# Substitutions in a minibinder against integration host factor subunit beta

The surface covered by this 85-residue helical minibinder lies on bacterial integration host factor subunit beta. It runs across the target's helices and onto its strands, combining a broad expanse of aliphatic and aromatic side chains with several charged ones. All structures were predicted, and every binding outcome was computed from their interfaces rather than measured.

Target sequence: MIKSELVEIIANRNPHLFQRDVENIVGAVFEEISAALAEGNRVELRGFGAFSVKNRPARNGRNPRTGEAVSVDEKWVPFFKTGKELRDRLNGK

Starting binder: SIRKLIEWVRAYVRLLAMGGLSDEEKLEKLMRVVGDVPDPERMARFVMSLVTDILPLMGIYIEKSPEDGEEIEDILEENMPRARQ

Each design was made from, and compared with, the best sequence up to that point, termed the parent sequence.

## 1. I72V

I72V was predicted to leave binding essentially unchanged and was not retained. Although the pose shifted, neither isoleucine nor the smaller valine at this position in binder helix 4 made a persistent contact with the target.

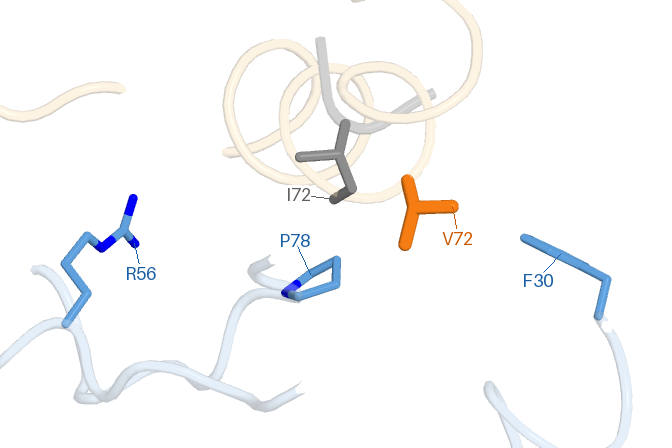
The I72V site, with the old side chain in gray, the new one in orange, and target Phe30, Arg56 and Pro78 in blue. The close-ups each come from a single predicted structure, whose polar contacts are dashed; the text counts only contacts that most of the models share.

## 2. D68K

The charge reversal D68K was predicted to strengthen binding and entered the parent sequence. Neither side chain at this helix 4 position engaged the target consistently, so direct contacts did not explain the gain. The pose moved, however, suggesting an indirect effect: binder Asp23 formed a salt bridge with target Arg46, while binder Ile72 and Glu73 met target Pro78 and Val77, respectively.

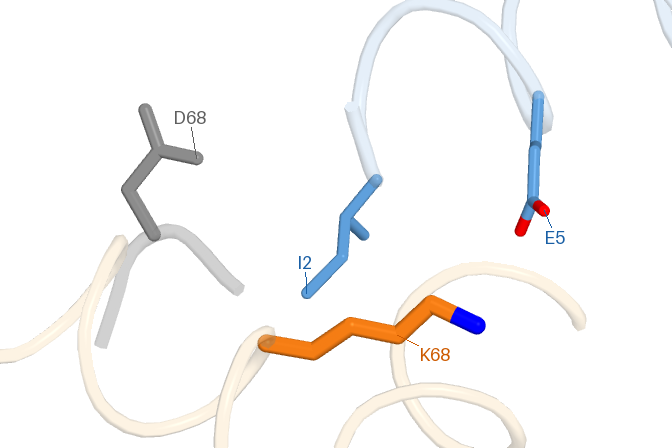
D68K with target Ile2 and Glu5, the old binder superimposed on the new pose.

## 3. F46A

F46A was computed to be neutral and was set aside. Removing the ring from binder helix 3 abolished its packing against target His16, a contact that was either dispensable or offset by new packing elsewhere.

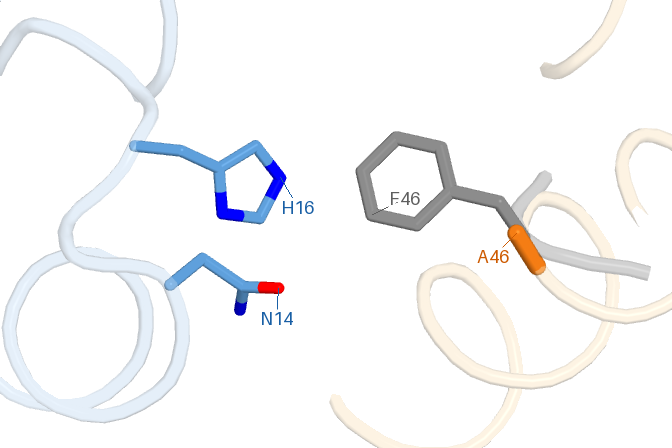
F46A beside target Asn14 and His16.

## 4. D53Y and L76W

Together, D53Y and L76W were expected to reduce affinity, and both were discarded. In binder helix 3, Tyr53 exchanged the aspartate's salt bridge to target Arg13 for packing against Ile10 and Arg13. In helix 4, Trp76 kept the leucine's contacts with target Ser34, Leu37 and Pro78, lost Val77, and added Phe30, Ile33 and Phe51. Binder Ile54 and Leu57 meanwhile lost some hydrophobic contacts. Either the missing charge pair or the added bulk could have been responsible.

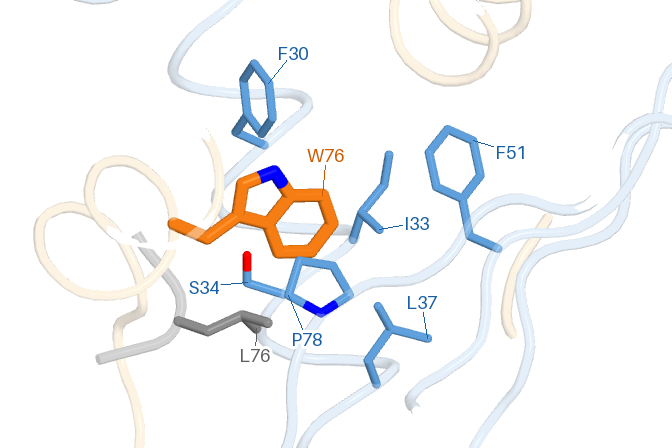
L76W among target Phe30, Ile33, Ser34, Leu37, Phe51 and Pro78, the old binder overlaid on the new pose.

## 5. L57Q and E71M

Predicted affinity held steady with L57Q and E71M, so the parent sequence stood. Binder Gln57, in helix 3, preserved the leucine's contacts with target Leu6 and Ile9 but not Ile10. In helix 4, where binder Glu71 had only grazed target Lys3 and Phe30, methionine lay against target Met1 and Ile2. Loss and gain may have cancelled.

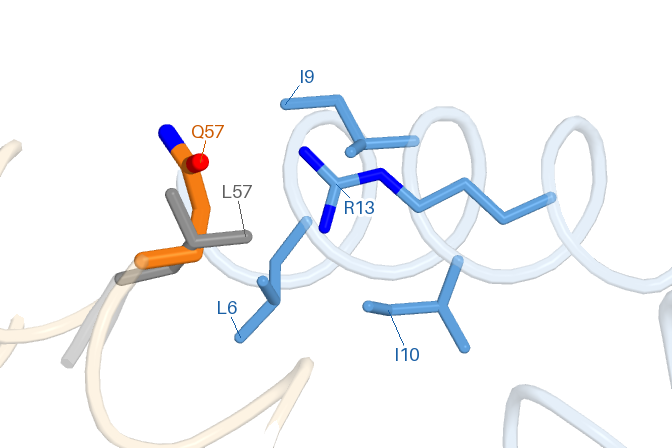
L57Q with target Leu6, Ile9, Ile10 and Arg13.

## 6. D23E

D23E was predicted neither to stabilize nor to destabilize the complex and was dropped. The longer acid in binder helix 2 reduced the salt bridge with target Arg46 to a marginal contact, implying that this pairing contributed little.

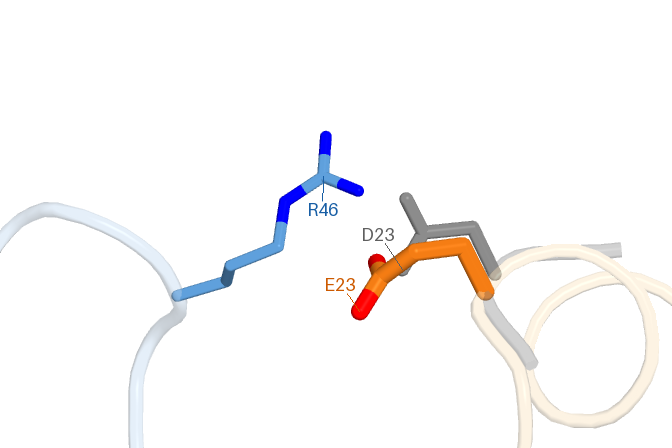
D23E and target Arg46.

## 7. E73M

E73M was expected to enhance affinity and was carried forward. Binder Glu73, in helix 4, had rested against target Val77, whereas methionine reached target Phe51, Pro78 and Phe79. A flexible, nonpolar side chain probably suited this aromatic strand surface better than a carboxylate, which is costly to remove from water.

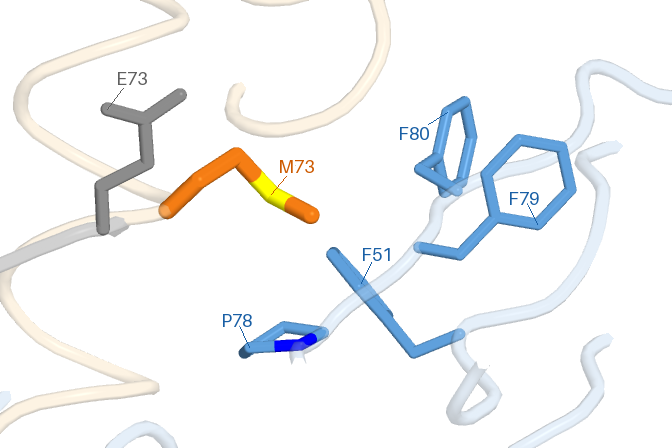
E73M with target Phe51, Pro78, Phe79 and Phe80, the old binder superimposed on the new pose.

## 8. L55I and P56I

The pair L55I and P56I was predicted to stabilize the complex and joined the parent sequence. In binder helix 3, position 55 kept target Leu45 but lost Ile33, and position 56 remained against target Leu45 and Phe48. Elsewhere, binder Leu16 gained a backbone hydrogen bond with target Glu44, and binder Met73 reached target Phe80. Replacing proline, which cannot donate a helical hydrogen bond, may have steadied the helix, but neither substitution was tested alone.

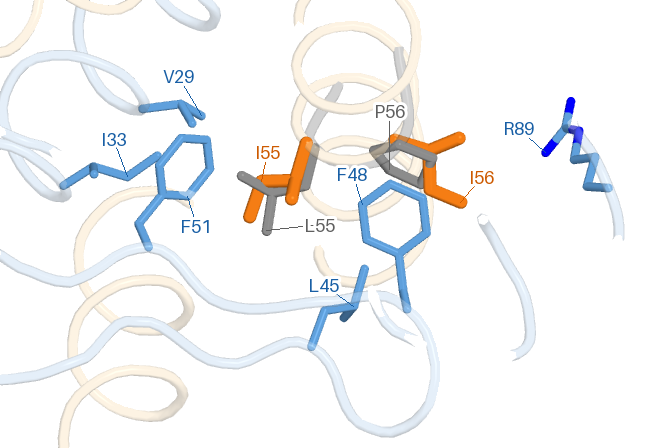
L55I and P56I with target Val29, Ile33, Leu45, Phe48, Phe51 and Arg89.

## 9. F46Y

F46Y made no appreciable difference to predicted binding and was not kept. Binder Tyr46 still lay against target His16 and added hydrogen bonds to Asn14 and His16, which may merely have replaced bonds to water.

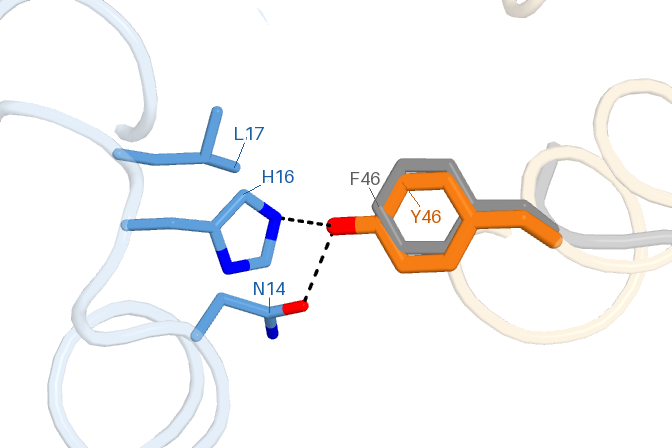
F46Y beside target Asn14, His16 and Leu17.

## 10. I6N and T52I

Combining I6N with T52I was computed to be neutral, leaving the parent sequence in place. In binder helix 1, Asn6 replaced packing against target Asn24 with a hydrogen bond to its backbone. In helix 3, binder Ile52 touched target Leu45 as threonine had. Both positions thus kept their partners despite altered polarity.

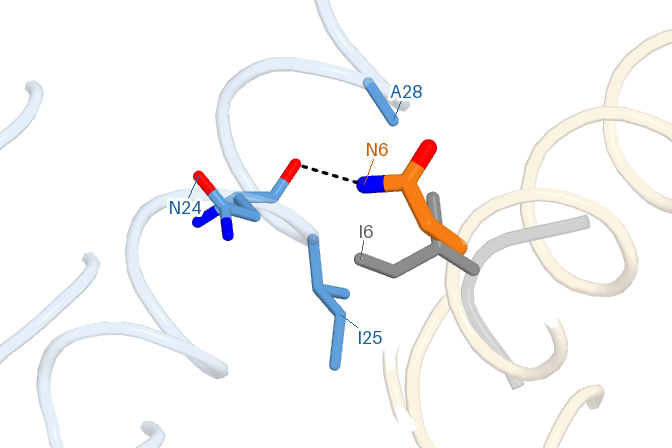
I6N with target Asn24, Ile25 and Ala28.

## 11. I62M and I72F

The design carrying I62M and I72F was predicted to weaken binding and was rejected. Binder Met62, in helix 3, retained contact with target Phe51 and Phe80. Binder Phe72 added target Leu6 to the isoleucine's partners, Ile2 and Phe30, while binder Tyr61 and Glu71 lost target Leu6 and Met1, respectively. Crowding by the ring was plausible, though inseparable from any effect of the methionine.

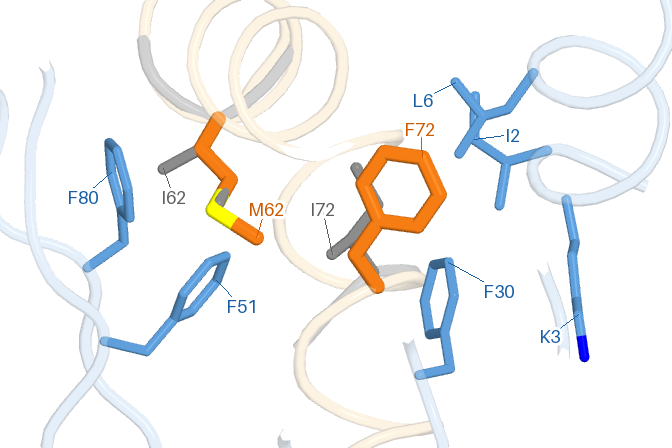
I72F and I62M with target Ile2, Lys3, Leu6, Phe30, Phe51 and Phe80.

## 12. L16W

L16W was computed to be strongly unfavorable and was discarded. In helix 1, binder Leu16 had contacted target Val43 and shared a backbone hydrogen bond with Glu44. Tryptophan touched target Val43 and Leu45 but lacked that bond. Because design 10 had lost the same bond without penalty, a poor fit of the bulky indole against the strand seemed the likelier cause.

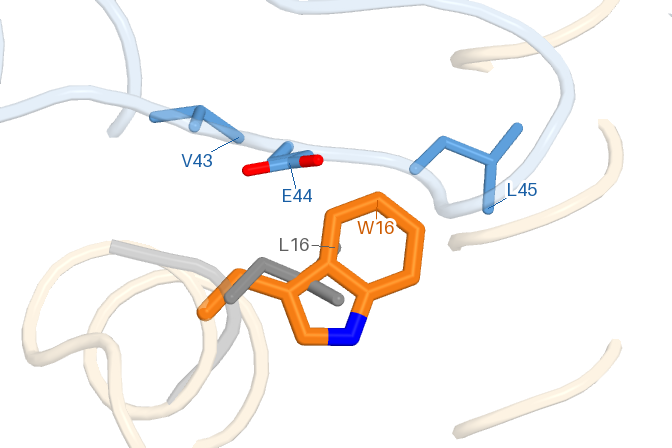
L16W alongside target Val43, Glu44 and Leu45.

## 13. E63A

Expected affinity was about the same with E63A, which was not adopted. In helix 3, binder Glu63 had hydrogen-bonded to target Thr82 and leaned on Thr82 and Leu90. Alanine scarcely reached either, suggesting that these interactions were of little net value.

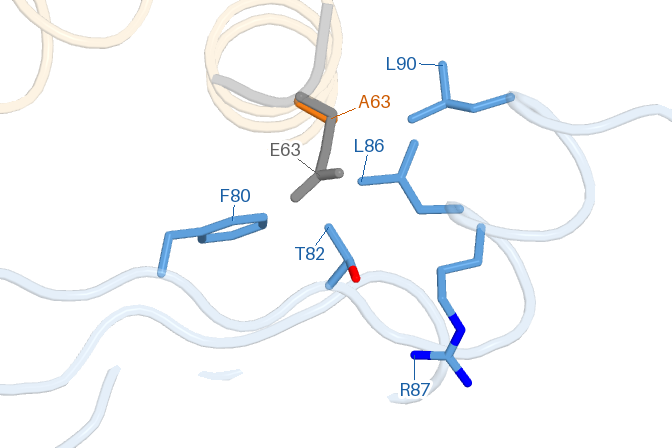
E63A with target Phe80, Thr82, Leu86, Arg87 and Leu90.

## 14. R10K

R10K was predicted neither to strengthen nor to weaken binding, and arginine was retained. Binder Lys10, in helix 1, maintained packing against target Ala28 and Glu32 but lost the salt bridges to Glu31 and Glu32, which therefore appeared nonessential.

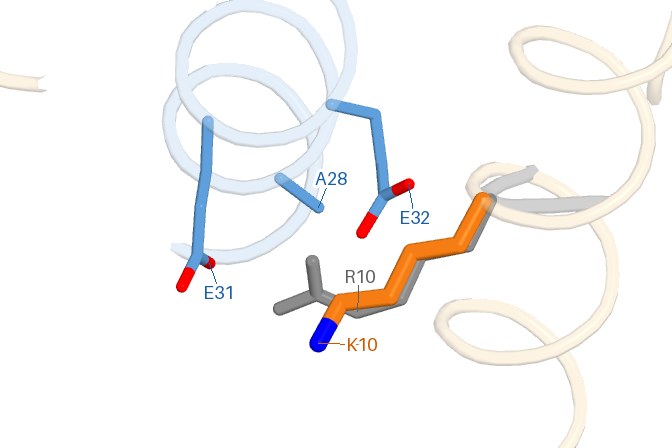
R10K with target Ala28, Glu31 and Glu32.

## 15. R10N and Y12M

R10N with Y12M left the predicted stability of the complex unchanged, and neither was kept. Uncharged binder Asn10 gave up the arginine's salt bridges and touched only target Glu32, while binder Ile2 and Ile6 gained packing along the same helix. Binder position 12 had no lasting target contact as either tyrosine or methionine.

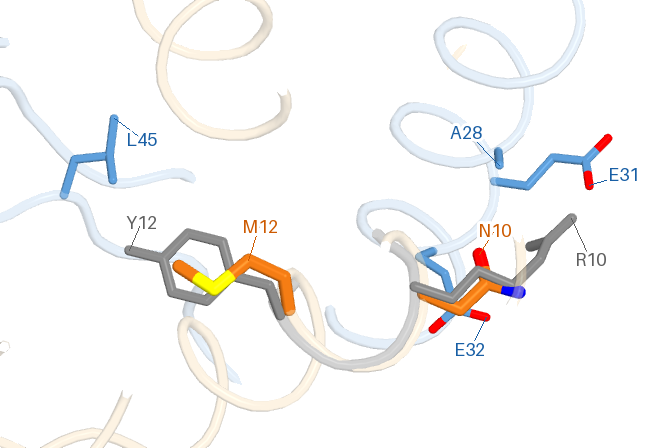
R10N and Y12M with target Ala28, Glu31, Glu32 and Leu45.

## 16. I72W

I72W was predicted to destabilize the complex and was rejected. Like phenylalanine, binder Trp72 kept target Ile2 and Phe30 and extended to Leu6. Binder Tyr61 lost target Ile2 and Leu6, and binder Glu71 lost target Met1. This single substitution supported the inference that a large ring here disturbed the surrounding packing.

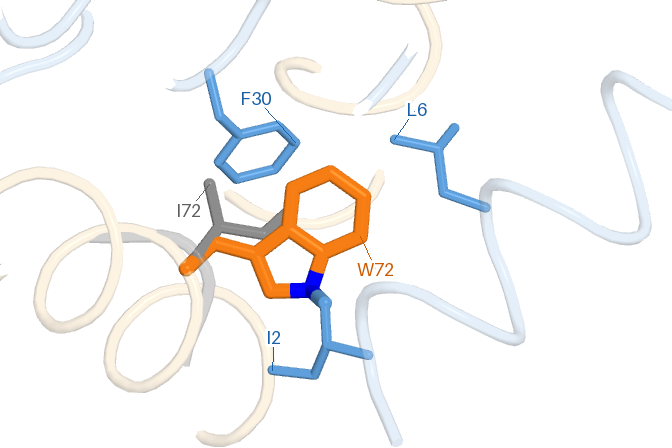
I72W among target Ile2, Leu6 and Phe30.

## 17. I60Y and Y61A

I60Y and Y61A were jointly computed to be neutral and were not carried forward. In binder helix 3, Tyr60 added target Leu86 to the existing Leu90 contact, while binder Ala61 kept target Ile2 but lost Leu6. Either the changes compensated, or the ring at position 61 mattered less than its contacts suggested.

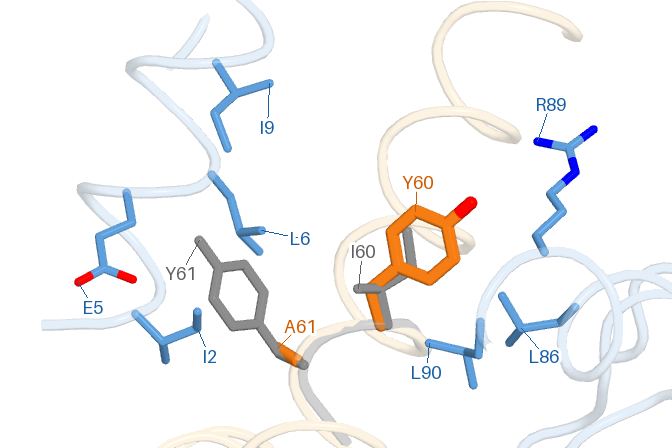
I60Y and Y61A with target Ile2, Glu5, Leu6, Ile9, Leu86, Arg89 and Leu90.

## The resulting design and the target's preferences

The best design combined D68K, E73M, L55I and P56I. It was predicted to bind far better than the starting binder, with a confidently modelled interface.

Final binder: SIRKLIEWVRAYVRLLAMGGLSDEEKLEKLMRVVGDVPDPERMARFVMSLVTDIIILMGIYIEKSPEKGEEIMDILEENMPRARQ

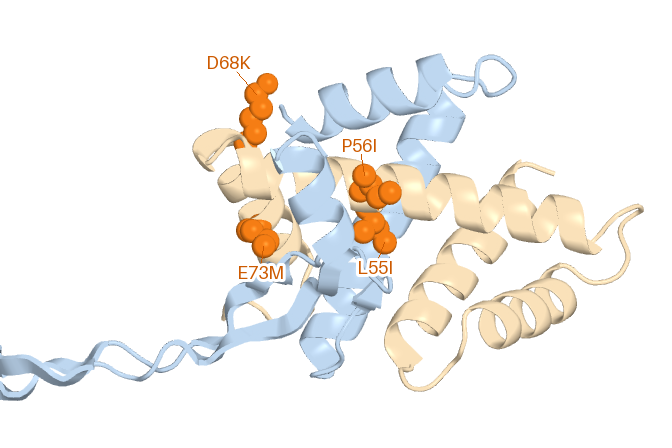
The final complex, with the target in pale blue, the binder in pale orange and the substituted side chains as orange spheres.

The predictions favored a largely hydrophobic interface carried by binder helices 3 and 4. Binder Ile54 and Leu57 covered the target's helices, Ile55 and Ile56 met target Leu45, and binder Met58, Ile62, Met73 and Leu76 gathered around target Phe51. The clearest preferences were methionine over glutamate at binder position 73, paired isoleucines at 55 and 56, and lysine over aspartate at 68, which in the final model formed a salt bridge with target Glu5.

Polar contacts at binder positions 10, 23, 46 and 63 could be altered with little predicted effect. The predictions disfavored large aromatics in place of binder Ile72 and especially tryptophan in place of Leu16, as well as the combination of Tyr53 and Trp76. They favored keeping binder Asp53 opposite target Arg13 and covering the hydrophobic surface with medium-sized nonpolar side chains.